Researcher: The target is an Immunity protein 35 domain-containing protein from Rhizobium.

Target sequence: MTRNEALEIMHAFLRDAEKTRIRPENAPLAITGMKELADPPGWVFYFNTQKWAETRLFEHAIIGQGPTIVLADGRLLDGGSAESVDMVLRRFGVSKSAPAEFSPRST

Starting minibinder: GEEVILDVHLEDEKKDGEEILVLYINVYLPKSKKRLRASVEMADDEFHREEAELIKEQILKKEKFKRKIDSLKSLKKFLKKYFYNDYSVEEID

Here is the predicted structure of the unmutated complex.
């Protein structure tokens, strides 16, 4: 998956979030941060309102938004409040490159 | 409504073994002698820290915030405007 394909997925997520997840006065949303994730491969996105991105005035900010992860396989993982990247990955059952020496046998 | 005493700060904390950042908004109501607290948890990373620092400084300077808060109910009403996710609001008197 390319960077532009990940951006397309993220923009679709934001357009949906504007309709379903936020108050109308907080639209539109904008990407305010993006970084590459090496393991598992993908991208980490941060967002806020467009007005906060433009003005940095707290009246426009949404607070406590967790990261949104777009994996290279095309899955979008919606980060919750106070979740780190690792916590989001864990909650969605996404494995990092596990150490090969670990045995999954027994209990 | 009344003259409030406001303290806003960020704390690094642990929750369920994970590092988190918490924005605390503490409000003291001198007339009723009540202490109110709001807290918003977020991921402890540089991106969230930078945003939270800007928001903290602006809340501290906001005269309108100080004049609109006179109860737990009014604090909840004010905070509903800004929070995308869950937050905690309580009286700690």
């Amino acid at each position: 998956m390319t960077r532009n394909e990940a951006l397309e997925i993220m923009h679709a997520f934001l357009r949906d979030a504007e309709k379903t997840r936020i108050r109308p006065e907080n639209a539109p949303l904008a990407i305010t941060g993006m970084k590459e994730l090496a393991d598992p491969p993908g991208w980490v996105f941060y967002f806020n309102t467009q007005k906060w991105a433009e003005t940095r005035l707290f009246e426009h900010a949404i607070i406590g938004q967790g990261p949104t992860i777009v994996l290279a396989d095309g899955r979008l993982l919606d980060g919750g409040s106070a979740e780190s990247v690792d916590m989001v990955l864990r909650r969605f059952g996404v494995s990092k490159s596990a150490p090969a020496e670990f045995s999954p046998r027994s209990t | 409504g009344e003259e409030v005493i406001l303290d806003v700060h960020l704390e690094d904390e642990k929750k369920d073994g994970e590092e988190i950042l918490v924005l605390y908004i503490n409000v003291y109501l001198p007339k009723s002698k009540k202490r109110l607290r709001a807290s918003v948890e977020m991921a402890d990373d540089e991106f969230h820290r930078e945003e939270a620092e800007l928001i903290k400084e602006q809340i501290l300077k906001k005269e309108k915030f100080k004049r609109k808060i006179d109860s737990l109910k009014s604090l909840k009403k004010f905070l509903k405007k800004y929070f995308y996710n869950d937050y905690s609001v309580e009286e700690i008197d």

Modeller: All structures and outcomes here are computed predictions, not measurements.

Researcher: Does F47Y/E51Y/F78L strengthen the binder's hold on the target?

Modeller: No, predicted binding gets far weaker. In the starting design, our baseline, binder F47 rests on target T32 and Y46, E51 hydrogen-bonds to target N48 and lies against W52, and F78 touches target F58. The mutant cannot be placed reliably, and no single edit can be blamed.

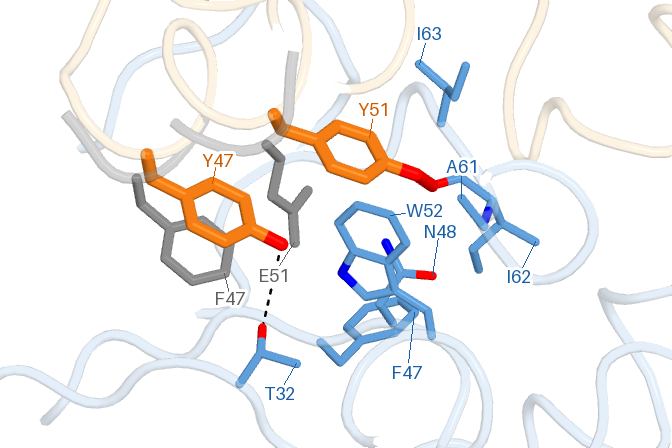
E51Y and F47Y near target N48, W52 and T32, with old side chains gray, new ones orange and target residues blue. In every panel, a dashed line is a polar contact in that particular model; a bond that most other predictions lack is treated as absent in the text.

Researcher: Would one anticipate E18L/V40W/F47K to bind less well than the baseline?

Modeller: Yes, much weaker binding is anticipated, with no dependable pose. Leucine cannot keep E18's salt bridge to target R90, tryptophan adds bulk where V40 meets target I63, and lysine brings charge beside target T32 and Y46. Any of these could contribute.

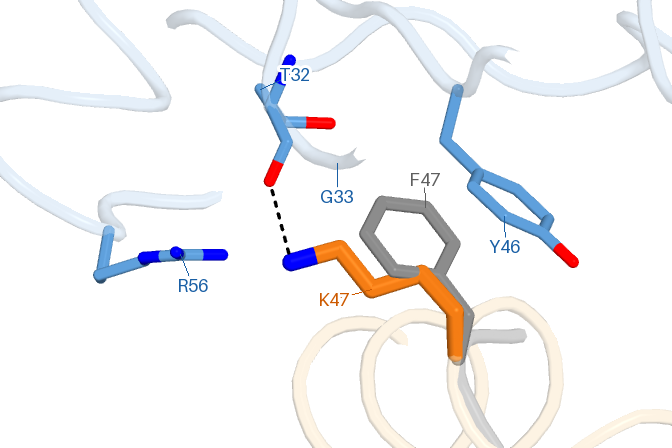
F47K beside target T32, G33 and Y46.

Researcher: Quick check on I55L/Q58R: gain, loss, or wash?

Modeller: A large predicted loss. In the binder's first helix, I55 fits against target F58, A61 and I63, while Q58 hydrogen-bonds to the backbone of target R56 and F58. Different branching or a longer, charged side chain may spoil that fit, though the new contacts are uncertain.

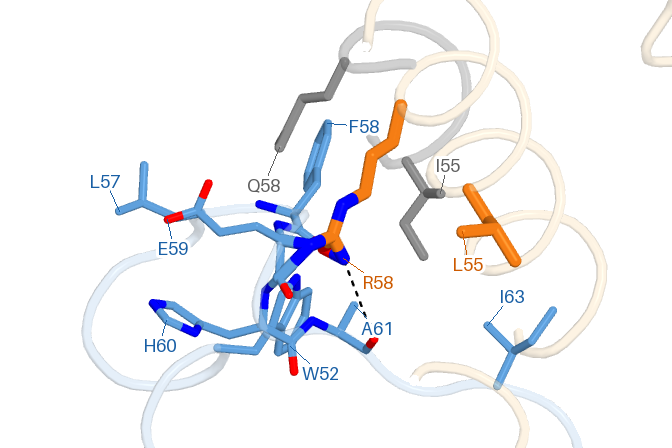
I55L and Q58R around target L57, F58, A61 and I63.

Researcher: Does F47S/E51W tighten binding?

Modeller: No, it is predicted to weaken greatly, and no clear complex emerges. Serine removes the ring that covers target T32 and Y46. Tryptophan replaces the glutamate bonded to target N48 and may be too bulky beside target W52.

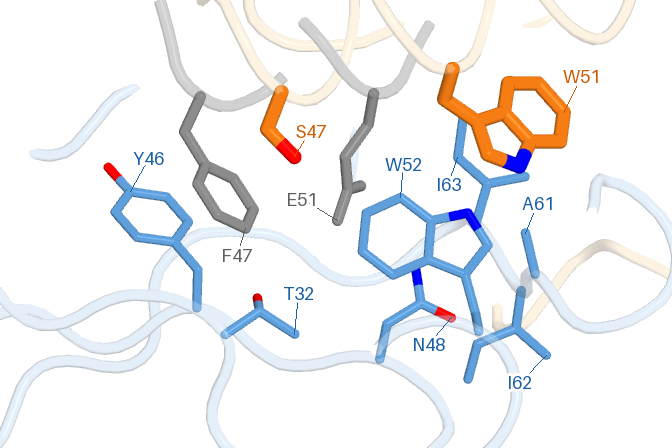
F47S and E51W with target T32, Y46, N48 and W52.

Researcher: Should we expect weaker binding from E51F/Q58M/K80Y?

Modeller: Yes, far weaker binding is expected, without a trustworthy pose. The first two edits remove polar groups that bond to target N48 and the target backbone, a plausible cost. Binder K80 bonds to target R23 through its own backbone, so that edit is harder to interpret.

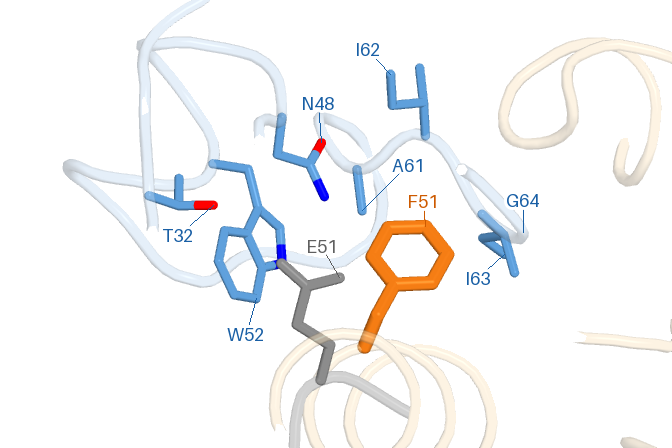
E51F laid onto the earlier pose, near target N48 and W52.

Researcher: Is E18D/M42S a gain, a loss, or a wash?

Modeller: A predicted loss. The shorter aspartate keeps both the contact with target M87 and the salt bridge to R90. Binder M42 grazes target I63, G64 and A82, whereas serine grazes only A82. Contacts also appear elsewhere, so the structure does not readily explain the decline.

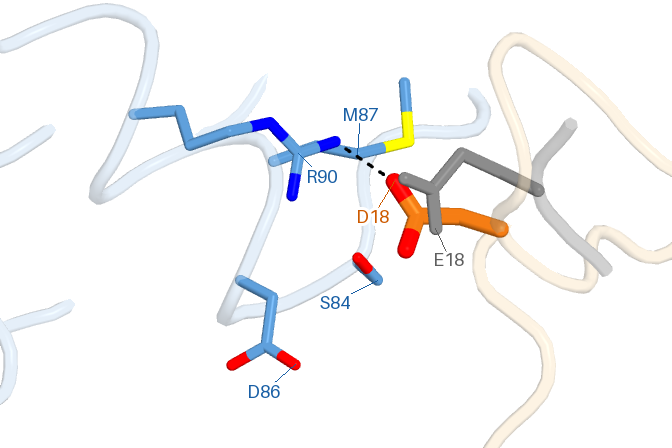
E18D alongside target M87 and R90.

Researcher: Does E41T/A43M/Y84V improve the hold?

Modeller: No, modelled binding falls sharply. Binder E41 makes a backbone hydrogen bond to target S81, A43 brushes target A82, E83 and S84, and Y84 lies across target R21, I22, I62 and Q65. With no reliable placement for the mutant, the cause stays open.

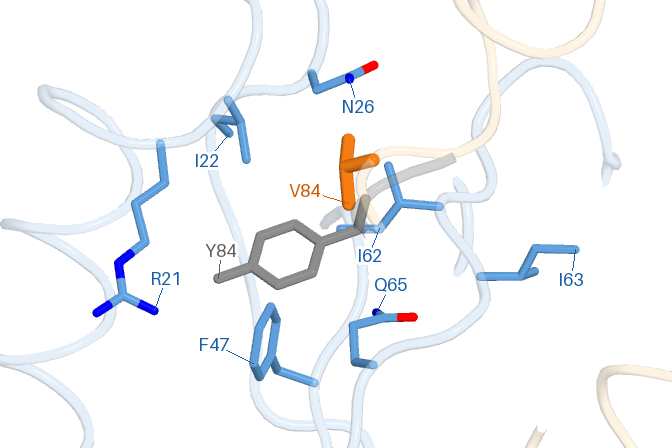
Y84V among target R21, I22, I62 and Q65.

Researcher: Would D45P/L54F be expected to bind less well?

Modeller: Yes, much less well, and its predicted position is uncertain. Proline removes the side chain that hydrogen-bonds to target Y46 and constrains the binder loop. Phenylalanine may crowd target W52, where L54 sits.

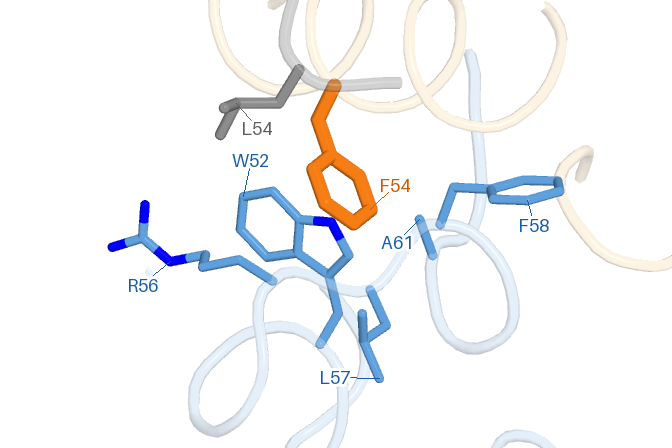
L54F laid onto the earlier pose, beside target W52 and R56.

Researcher: And L54E/Y87F: gain, loss, or wash?

Modeller: A predicted gain, and this mutant becomes the baseline. Binder E54 keeps leucine's contact with target W52 and adds a salt bridge to target R56. Loop position 87 has no lasting target contact before or after, so the charge pair is the likelier explanation, though it is not isolated.

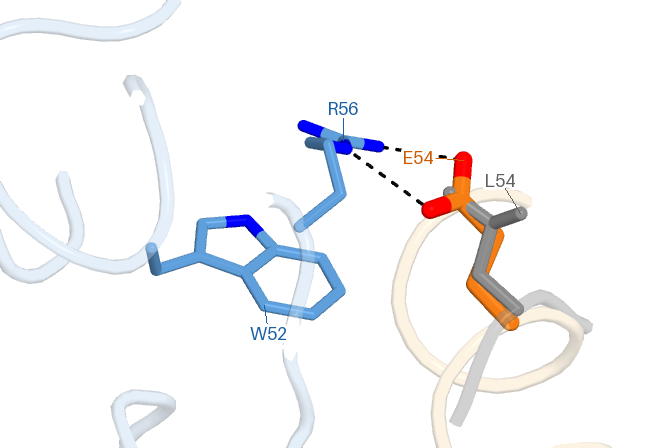
L54E with target W52 and R56.

Researcher: Does E18M/I55V strengthen binding?

Modeller: No, predicted binding gets weaker. Methionine still touches target M87 but gives up the salt bridge to R90. The smaller valine retains target W52 and F58 but no longer reaches A61. Binder Y84 also loses a hydrogen bond to target R21.

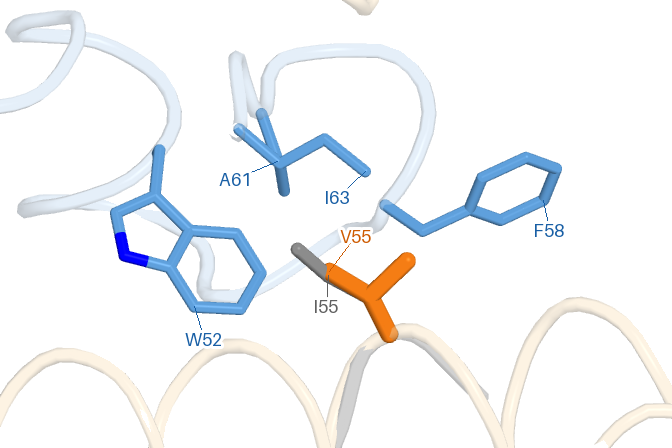
I55V facing target W52, F58, A61 and I63.

Researcher: Would one anticipate F47I/K64R/Y84V to bind less well than the baseline?

Modeller: No, one would anticipate better binding, and all three edits carry forward. Binder I47 keeps target Y46 but leaves G33, and position 64 makes no steady contact either way. V84 gives up tyrosine's hydrogen bonds and settles against target N26, H60, A61 and I62, which may suit a compact side chain. Y84V also appears in an earlier losing mutant, so its context evidently matters.

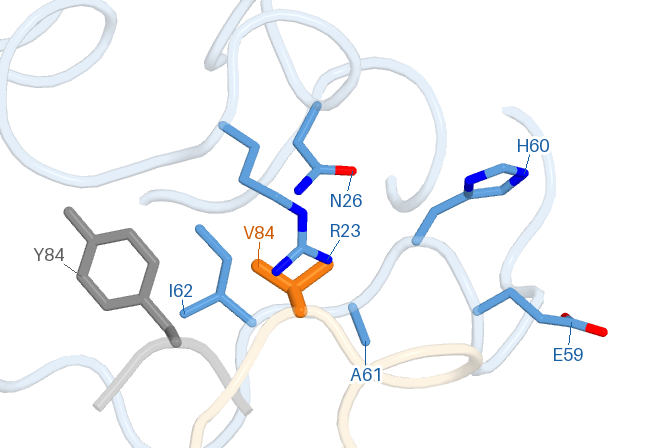
Y84V near target N26, H60, A61 and I62, with the old binder laid onto the new pose.

Researcher: Quick check on K61S/F83K: gain, loss, or wash?

Modeller: A large computed loss. Binder position 61 has no persistent contact, but F83, in a loop, nestles against target F58 and I63. Lysine only skims I63, suggesting that this hydrophobic patch is better served by a nonpolar ring.

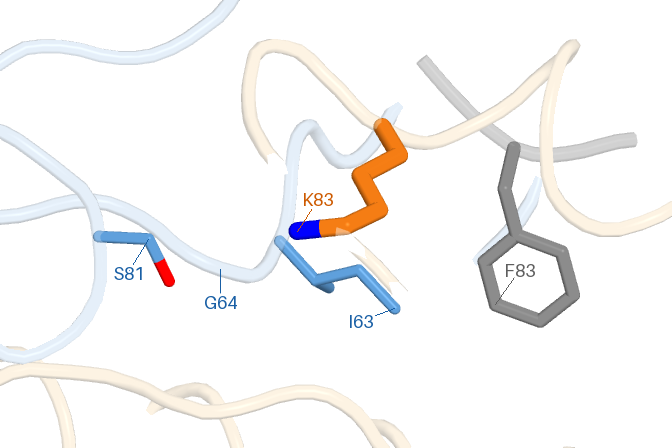
F83K near target I63, G64 and S81, with the old binder laid onto the new pose.

Researcher: Does H48K/K73A/F83K give a firmer hold?

Modeller: No, a far weaker one is predicted. Binder K48 keeps histidine's contacts with target Y46 and Q65 but loses G64, while position 73 has no steady partner. K83 leaves target F58 and I63 for N26, and neighbouring binder V84 loses most of its packing. That again points to the loop, without proving it.

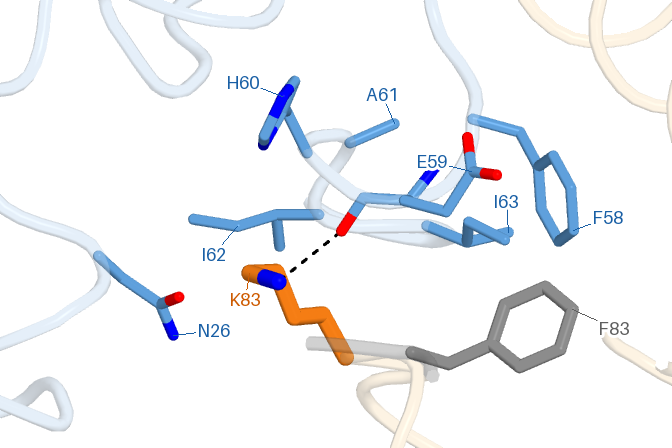
F83K with target N26, F58 and I63.

Researcher: Should E51Y/E54Y be expected to bind more weakly?

Modeller: Yes, far weaker binding is expected. The glutamates' hydrogen bond to target W52 and salt bridge to target R56 disappear, and the binder sits differently. Y51 now meets target F58, A61 and I63, and Y54 meets target F58 and E59. The polar pairings may help set the helix's position.

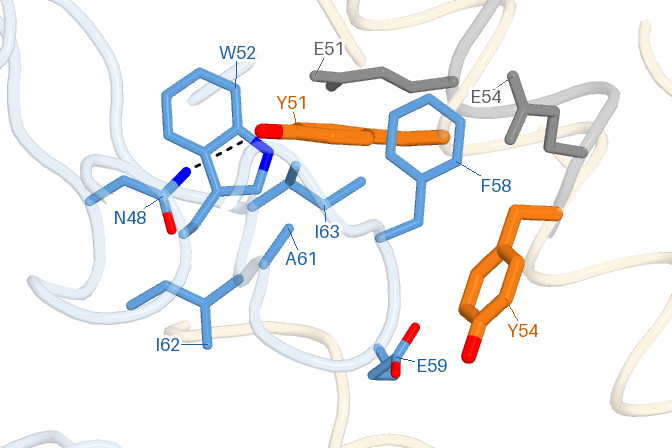
E51Y and E54Y near target W52, F58 and E59, with the old binder laid onto the new pose.

Researcher: Gain, loss, or wash for I25V/H48K/F78T?

Modeller: A large predicted loss. Binder K48 stays on target Y46 but loses G64 and, this time, the bond to Q65's backbone. Positions 25 and 78 make no steady target contact before or after, so shrinking them might instead disturb the binder's own packing.

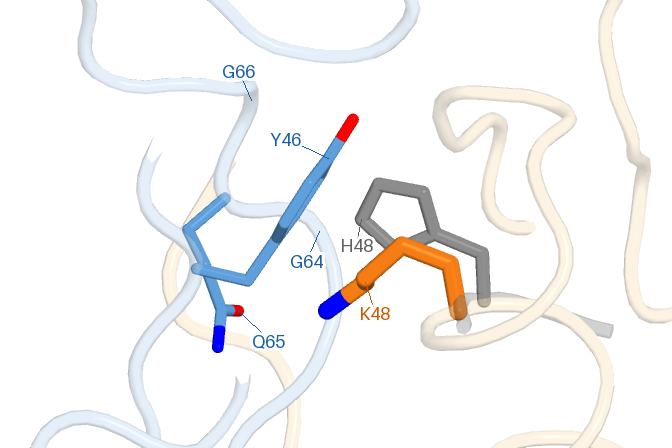
H48K beside target Y46, G64 and Q65.

Researcher: Does D45Y/E51I strengthen the interaction?

Modeller: No, computed binding is much weaker, with no convincing bound arrangement. Binder D45 and E51 hydrogen-bond to target Y46 and W52, respectively. Those rings carry hydrogen-bond donors, which may be why trading away both carboxylates fares badly.

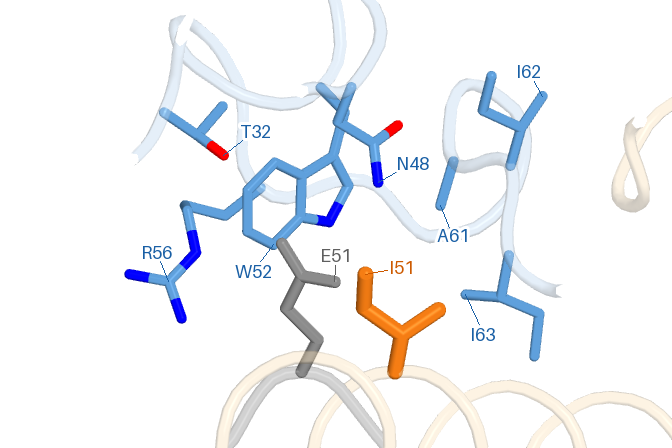
E51I near target N48, W52 and R56.

Researcher: Would one anticipate E18Q/I59M to bind less well?

Modeller: Yes, weaker binding is anticipated. Glutamine keeps target M87 and bonds to target S84, but lacks the charge for the R90 salt bridge. Binder M59 gains a contact with target F58 while binder F83 loses its own. The additions apparently do not cover the losses.

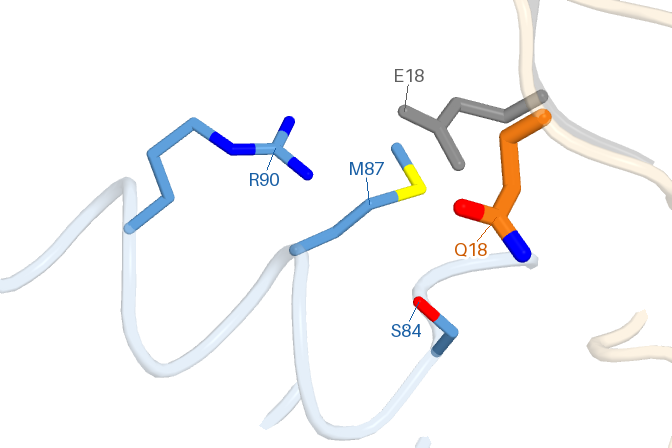
E18Q with target S84, M87 and R90.

Researcher: Which design is best overall?

Modeller: The one carrying F47I/L54E/K64R/Y84V/Y87F, predicted to bind far better than the start.

Final sequence: GEEVILDVHLEDEKKDGEEILVLYINVYLPKSKKRLRASVEMADDEIHREEAEEIKEQILKKERFKRKIDSLKSLKKFLKKYFVNDFSVEEID

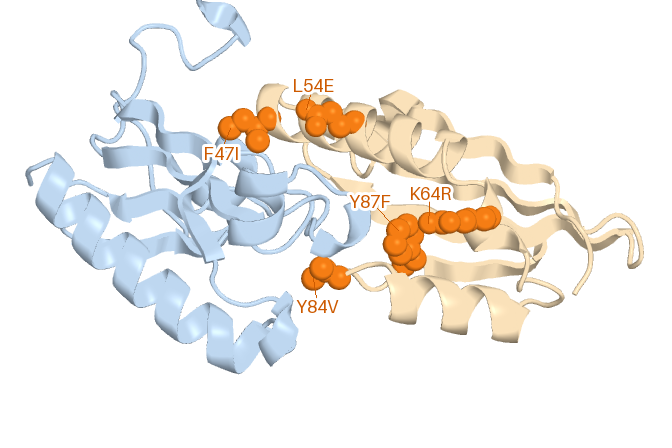
The final complex, with the target pale blue, the binder pale orange and side chains changed from the start as orange spheres.

Researcher: What does this target want from a binder?

Modeller: The predictions favor a hydrophobic centre with polar pairings around it. Binder I55 and F83 cover target F58 and I63, compact V84 sits by target A61 and I62, and I47 rests on target Y46. Acidic side chains are favored at binder 18 and 54, opposite target R90 and R56, and at 45 and 51, bonding to target Y46 and W52. Binder H48 and Q58 supply hydrogen bonds to the target backbone.

They disfavor lysine at binder 48 or 83, aromatic or hydrophobic replacements for E51, leucine or valine at 55, and shortening or neutralizing E18. Every mutant combines edits, so each preference is an inference.